# A helical minibinder against a bacterial DUF695 protein

This site on a bacterial DUF695 domain-containing protein poses a problem of mixed chemistry. Its strands expose aromatic and small polar side chains together, and the surrounding loops carry both acids and bases. A binder has to cover the nonpolar surface while compensating the polar groups it shields from water.

The target sequence is: MANKLEVSFNSPQCGFMSIGFADGLQEFHTTTAHAPHESALPELLQILTVLLDENAKENEFVLRWNREPEEFDFRFARGEAENLLLEIYQYPGEARRAAERELVFAHAGSLRDTIEAFHATFAQLYADKDTDEFEFNWRQPFPLREFEIFEKKLKRGNV

The starting binder, 85 residues long, is: RSELARVIEHVIREMAARFSGPLADRLLREAREALEAGSPESLDRSVRLLFEVYLNFAEGTGDRLLYYLFSDLAEAQHRDRFRRR

All structures and binding outcomes here are computational predictions, not measurements. The binder lays helix 4 across the target's strands, with helix 3 alongside. Each mutant is made from the baseline, the best design so far, and compared with it.

## The strand face and its flanking loops

Mutant 1 carries R79Y in helix 4, where the arginine rests against target H29. The modelled interaction gets weaker, and R79 stays. Tyrosine still reaches H29, but the hydrogen bonds of binder H78 rearrange and binder A74 loses its backbone bond to target S18. The stiff ring may disturb how the helix sits.

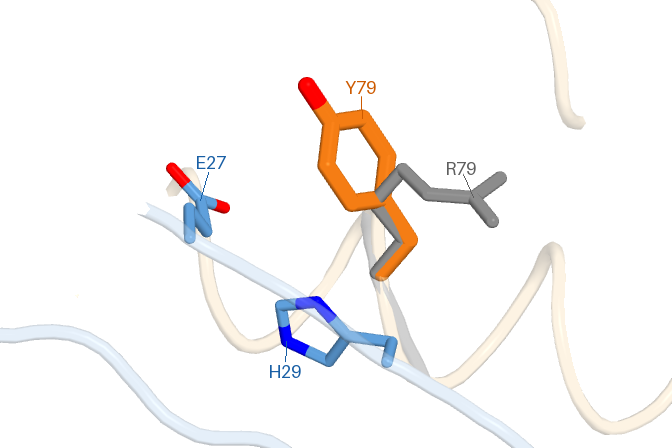
R79Y beside target E27 and H29, with the old side chain in gray, the new one in orange and target residues in blue. The close-ups each come from a single predicted structure, whose polar contacts are dashed; the discussion ignores those that don't recur across predictions.

Mutant 2, Y68L, replaces a tyrosine that lies against target loop residues E68 and P69. Predicted binding is about the same, so the baseline is unchanged. Leucine keeps the contact with E68 and lets go of P69, which suggests that touching the proline adds little.

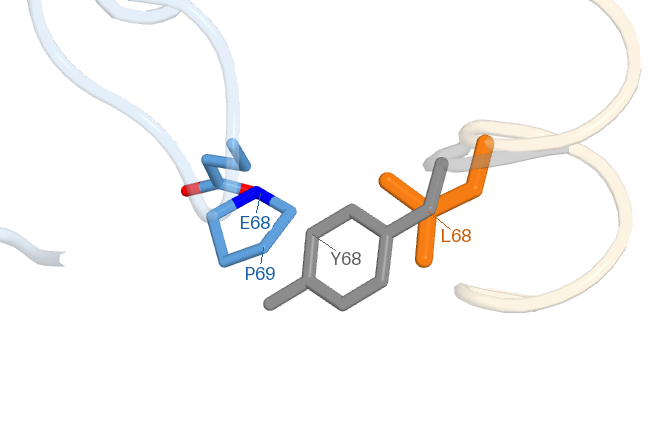
Y68L with target E68 and P69.

In mutant 3, L55E changes a helix 3 leucine that touches target C14. The modelled interaction strengthens, and E55 enters the baseline. Glutamate preserves the C14 contact and adds a salt bridge to target R139. Its methylene groups probably do the leucine's job while its carboxylate answers the nearby positive charge.

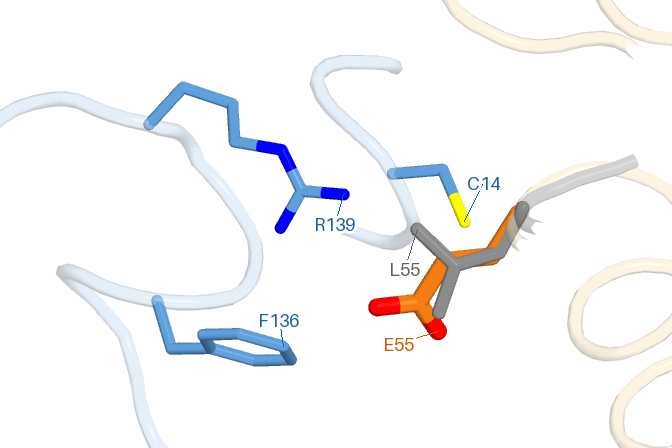
L55E with target C14, F136 and R139.

Mutant 4, E55P, exchanges that glutamate, with its contacts to target C14 and R139, for proline. The result is a weaker modelled interaction, and E55 is retained. Proline touches C14 but cannot form the salt bridge. It also lacks a backbone amide hydrogen, so strain in the helix may add to the cost.

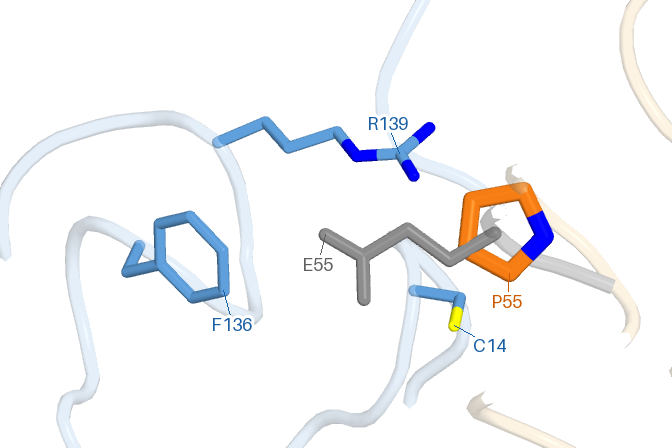
E55P with target C14, F136 and R139.

Mutant 5 carries E75L. This binder glutamate lies along target H29 and T30 and pairs with target R67. The modelled interaction weakens, so E75 stays. Leucine keeps the strand contacts and adds target T31, but the salt bridge disappears and binder H78 loses contacts with target S8. The added nonpolar contact apparently cannot replace the charge pair.

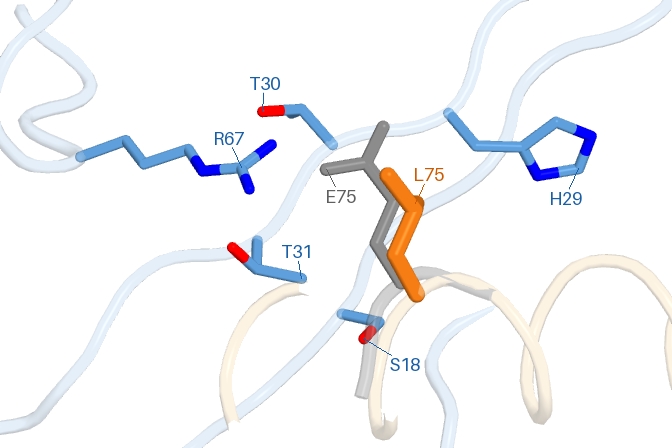
E75L with target S18, H29, T30, T31 and R67.

## Around target F16 and S18

Mutant 6, A74D, alters an alanine whose contact is a backbone hydrogen bond to target S18. The modelled interaction gets stronger, and D74 is carried forward. Aspartate hydrogen-bonds to target N10, Q13 and S18, including the S18 backbone, and touches target F16. Taking a carboxylate out of water is costly, but this cluster of donors seems well placed to repay it.

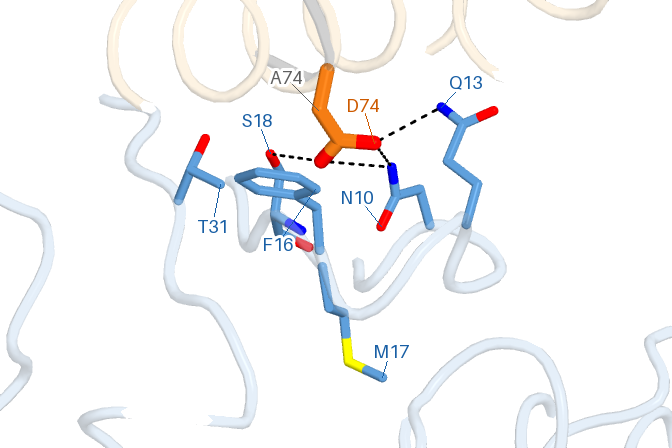
A74D with target N10, Q13, F16, M17, S18 and T31.

Mutant 7 makes Y54S in helix 3, where the tyrosine leans on target F16. The modelled interaction becomes far weaker, and Y54 stays. The binder can no longer be placed reliably on the target, so there are no new contacts to read. Serine plausibly leaves a gap beside F16 or removes support between the binder's helices.

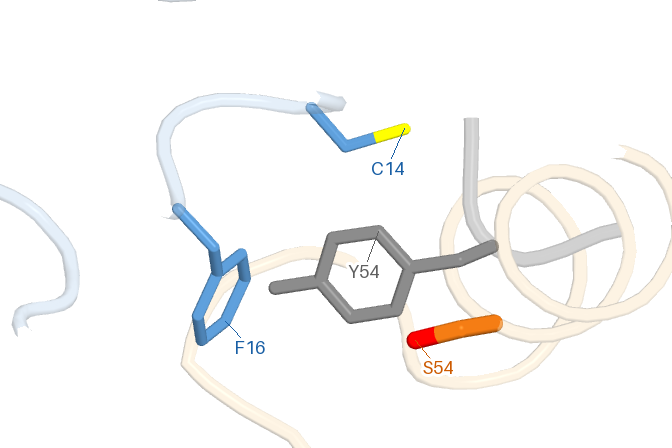
Y54S with target C14 and F16.

Mutant 8 combines Y67F and F70M. Binder Y67 touches target F16, A33 and E68, and binder F70 also meets F16. Together the mutations strengthen the modelled interaction, and both join the baseline. The new side chains keep the same partners, so the contacts do not explain the gain. Shedding a hydroxyl or fitting a flexible methionine around F16 could help, but neither mutation can be credited alone.

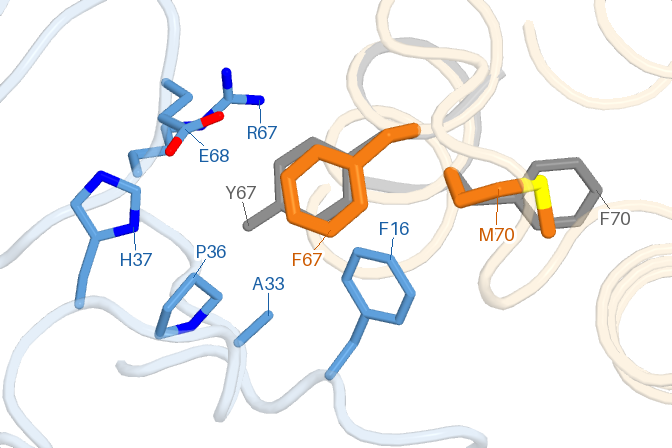
Y67F and F70M with target F16, A33, P36, H37, R67 and E68.

## Helix 4 along the strands

Mutant 9 pairs D72Q with R79L. Binder D72 forms a salt bridge to target R67, while binder R79 contacts target H29. The modelled interaction is weaker, and neither mutation is kept. Glutamine only grazes R67, leucine still meets H29, and binder R83 no longer rests against target E27. The lost salt bridge is a plausible cause, though either mutation may contribute.

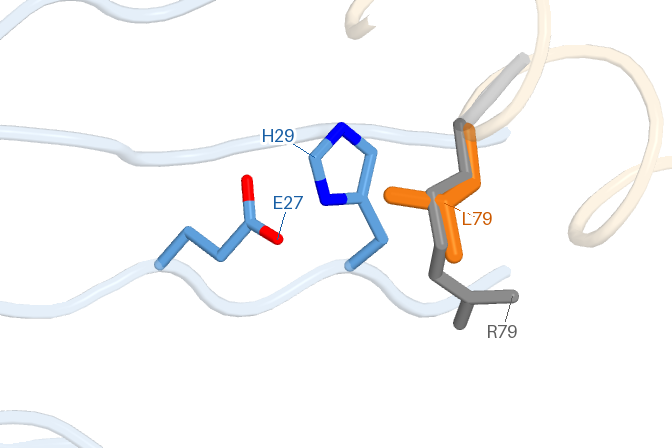
R79L with target E27 and H29.

Mutant 10 carries Y68I and H78Y. Binder Y68 touches target E68 and P69, while binder H78 nestles among target S8, F9, N10, S18 and I19 and bonds to the S8 backbone. The modelled interaction weakens sharply, and the baseline stands. Isoleucine keeps both loop partners. Y78 makes new hydrogen bonds to target S8 and G20 but leaves F9, and binder F82 loses target E6 and S8. The larger ring may crowd this region, although the pair does not isolate its effect.

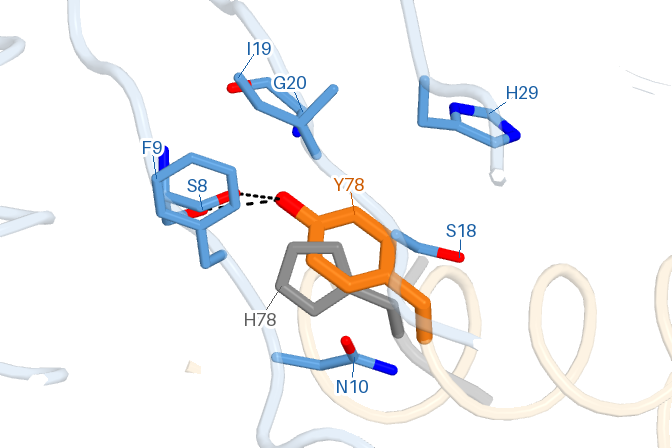
H78Y with target S8, F9, N10, S18, I19, G20 and H29.

Mutant 11, F82W, enlarges a ring that lies across target E6, S8, A22, E27 and H29. The modelled interaction is essentially unchanged, and F82 remains. Tryptophan holds all those partners except E27. The surface seems to accept a larger aromatic group without rewarding it.

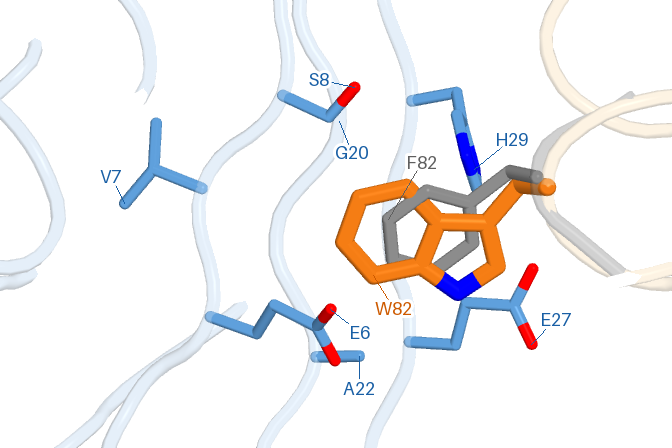
F82W with target E6, V7, S8, G20, A22, E27 and H29.

Mutant 12 combines F67N and E75F. Binder F67 covers target F16, A33 and E68. Binder E75 touches target H29 and T30, pairs with R67 and has a backbone hydrogen bond to S18. A far weaker modelled interaction follows, and both mutations are dropped. No dependable bound arrangement emerges. A polar amide in a nonpolar patch and a ring in place of a salt-bridging acid could each be harmful, and their shares are unknown.

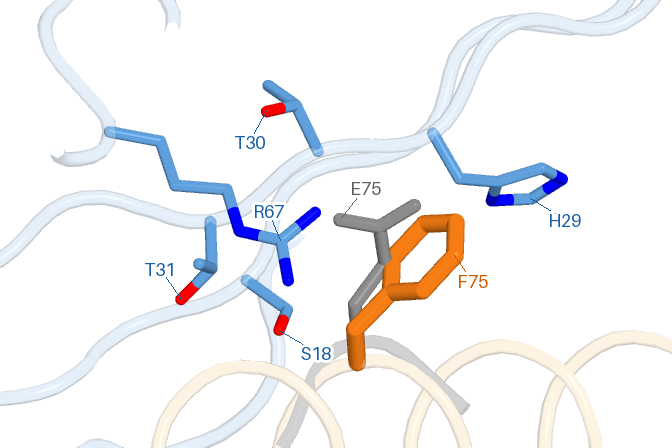
E75F with target S18, H29, T30, T31 and R67.

Mutant 13 carries S46V and D74A. Binder S46, in helix 3, has no persistent target contact, whereas binder D74 bonds to target N10, Q13 and S18 and touches F16. The modelled interaction gets weaker, leaving the baseline as it is. Valine likewise finds no lasting partner, and alanine only brushes target N10, F16, S18 and T31. Losing the aspartate's bonds is the likelier cause, though an indirect effect of valine is possible.

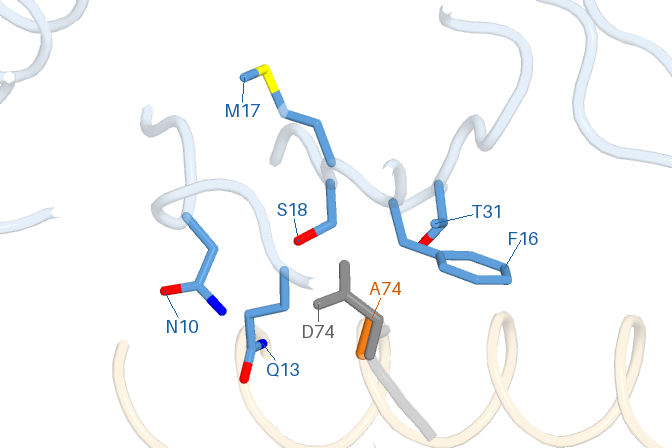
D74A with target N10, Q13, F16, M17, S18 and T31.

Mutant 14 applies R79Y to the current baseline, where the arginine still lies against target H29. The modelled interaction again weakens, and R79 stays. Tyrosine keeps H29, but binder S71 loses target T31 and binder F82 loses target E27. Different contacts suffer in the two backgrounds, so the common cause may be the missing positive charge near E27, although R79 shows no salt bridge.

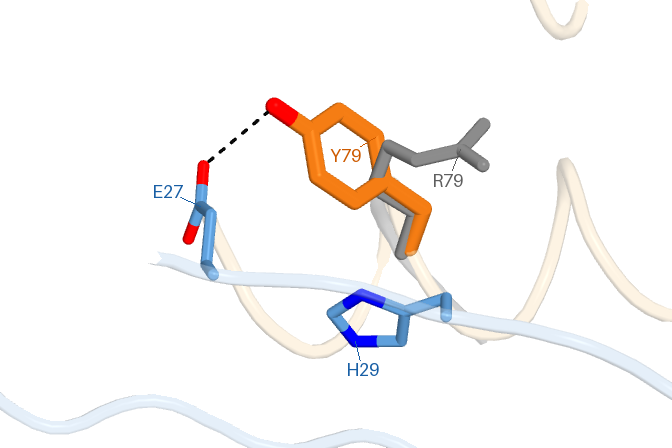
R79Y with target E27 and H29.

## Polar contacts from the binder's loops and helix 4

Mutant 15, E59P, changes a loop glutamate that pairs with target R139. The modelled interaction holds about level, and the baseline keeps E59. Proline makes no lasting target contact. This salt bridge appears dispensable, perhaps because binder E55 also engages R139, and a loop often accommodates proline more easily than a helix does.

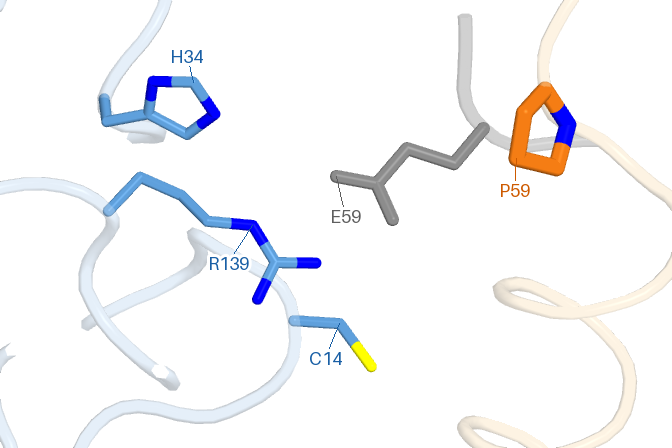
E59P with target C14, H34 and R139.

Mutant 16 makes D74A alone, replacing the aspartate bonded to target N10, Q13 and S18. The modelled interaction is weaker, so D74 is retained. Alanine keeps only a backbone hydrogen bond to S18. This supports the value of the carboxylate and shows that mutant 13 does not need S46V to explain its decline.

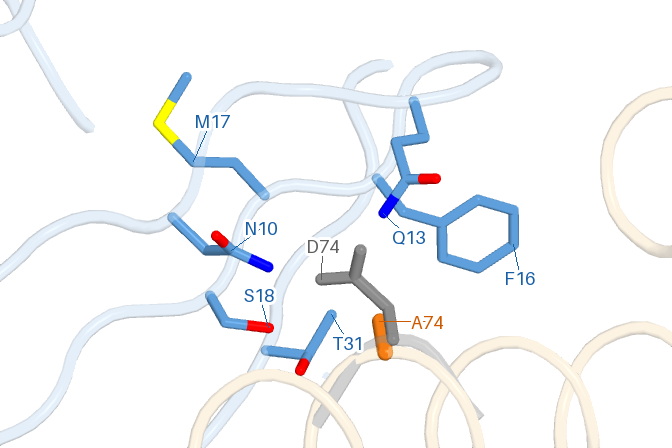
D74A with target N10, Q13, F16, M17, S18 and T31.

Mutant 17 carries R85Y at the binder's C-terminus, where arginine forms a salt bridge with target E6. This weakens the modelled interaction, and R85 stays. Tyrosine finds no stable partner on the target. Even at a chain end, a complementary charge appears to be useful.

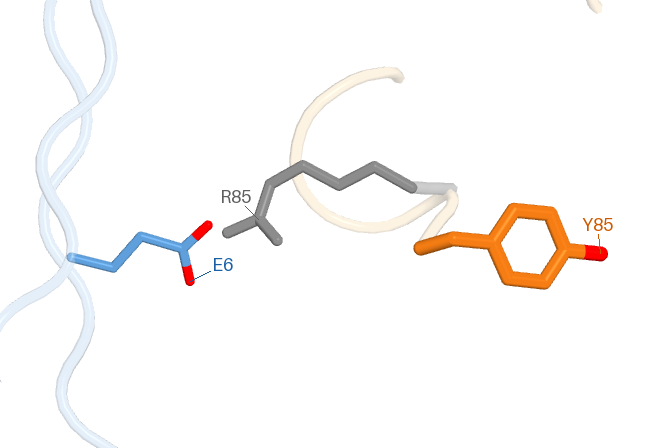
R85Y with target E6.

Mutant 18 combines D72E and R85Y, changing the binder residues that pair with target R67 and E6, respectively. The modelled interaction gets far weaker, and neither is adopted. E72 hardly reaches R67, and Y85 has no steady partner. Binder Y54 also loses target F16, and binder E55 its bridge to target R139. Since the drop exceeds that of R85Y alone, D72E probably adds a cost in this background: the charge is the same, but the extra methylene may misplace it.

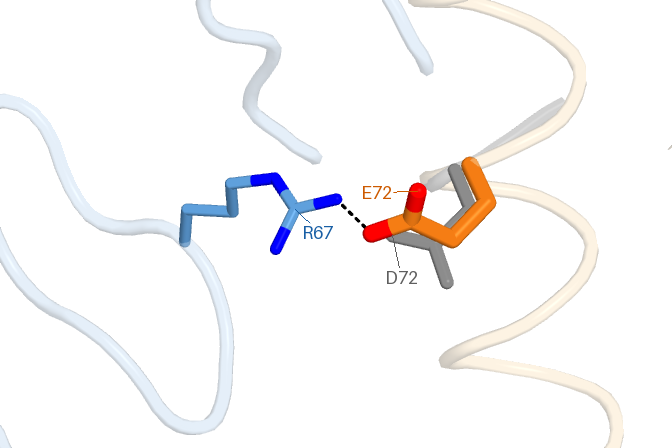
D72E with target R67.

## The whole interface

The best design overall is mutant 8, which carries L55E, Y67F, F70M and A74D. Its modelled interaction is far stronger than that of the start, and its interface is predicted with confidence.

Its sequence is: RSELARVIEHVIREMAARFSGPLADRLLREAREALEAGSPESLDRSVRLLFEVYENFAEGTGDRLLFYLMSDLDEAQHRDRFRRR

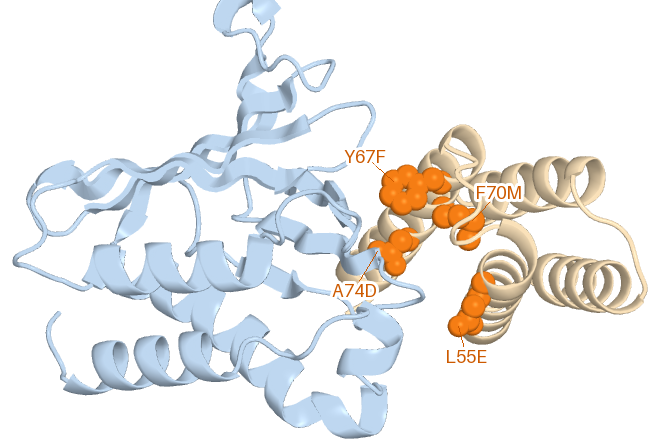
The final complex, with the target in pale blue, the binder in pale orange and the side chains that differ from the start as orange spheres.

The predictions favor a nonpolar enclosure for target F16, built from binder F51, Y54, F67 and M70. Beside it, they favor aspartate at binder position 74 to accept hydrogen bonds from target N10, Q13 and S18. Farther along the strands, the best design keeps histidine at 78 and an aromatic ring at 82, where phenylalanine and tryptophan fare alike.

Around this center, the predictions favor complementary charges: binder E55 for target R139, binder D72 and E75 for target R67, and binder R85 for target E6. Arginine is also preferred to tyrosine at binder position 79. Positions 59 and 68 are more forgiving, accepting proline and leucine, respectively.

The predictions argue against serine at binder position 54, proline at 55, alanine at 74, and leucine or tyrosine in place of the charges at 75 and 85, respectively. They also caution against a polar side chain at 67, a longer one at 72 and a larger ring at 78, though that evidence comes only from double mutants.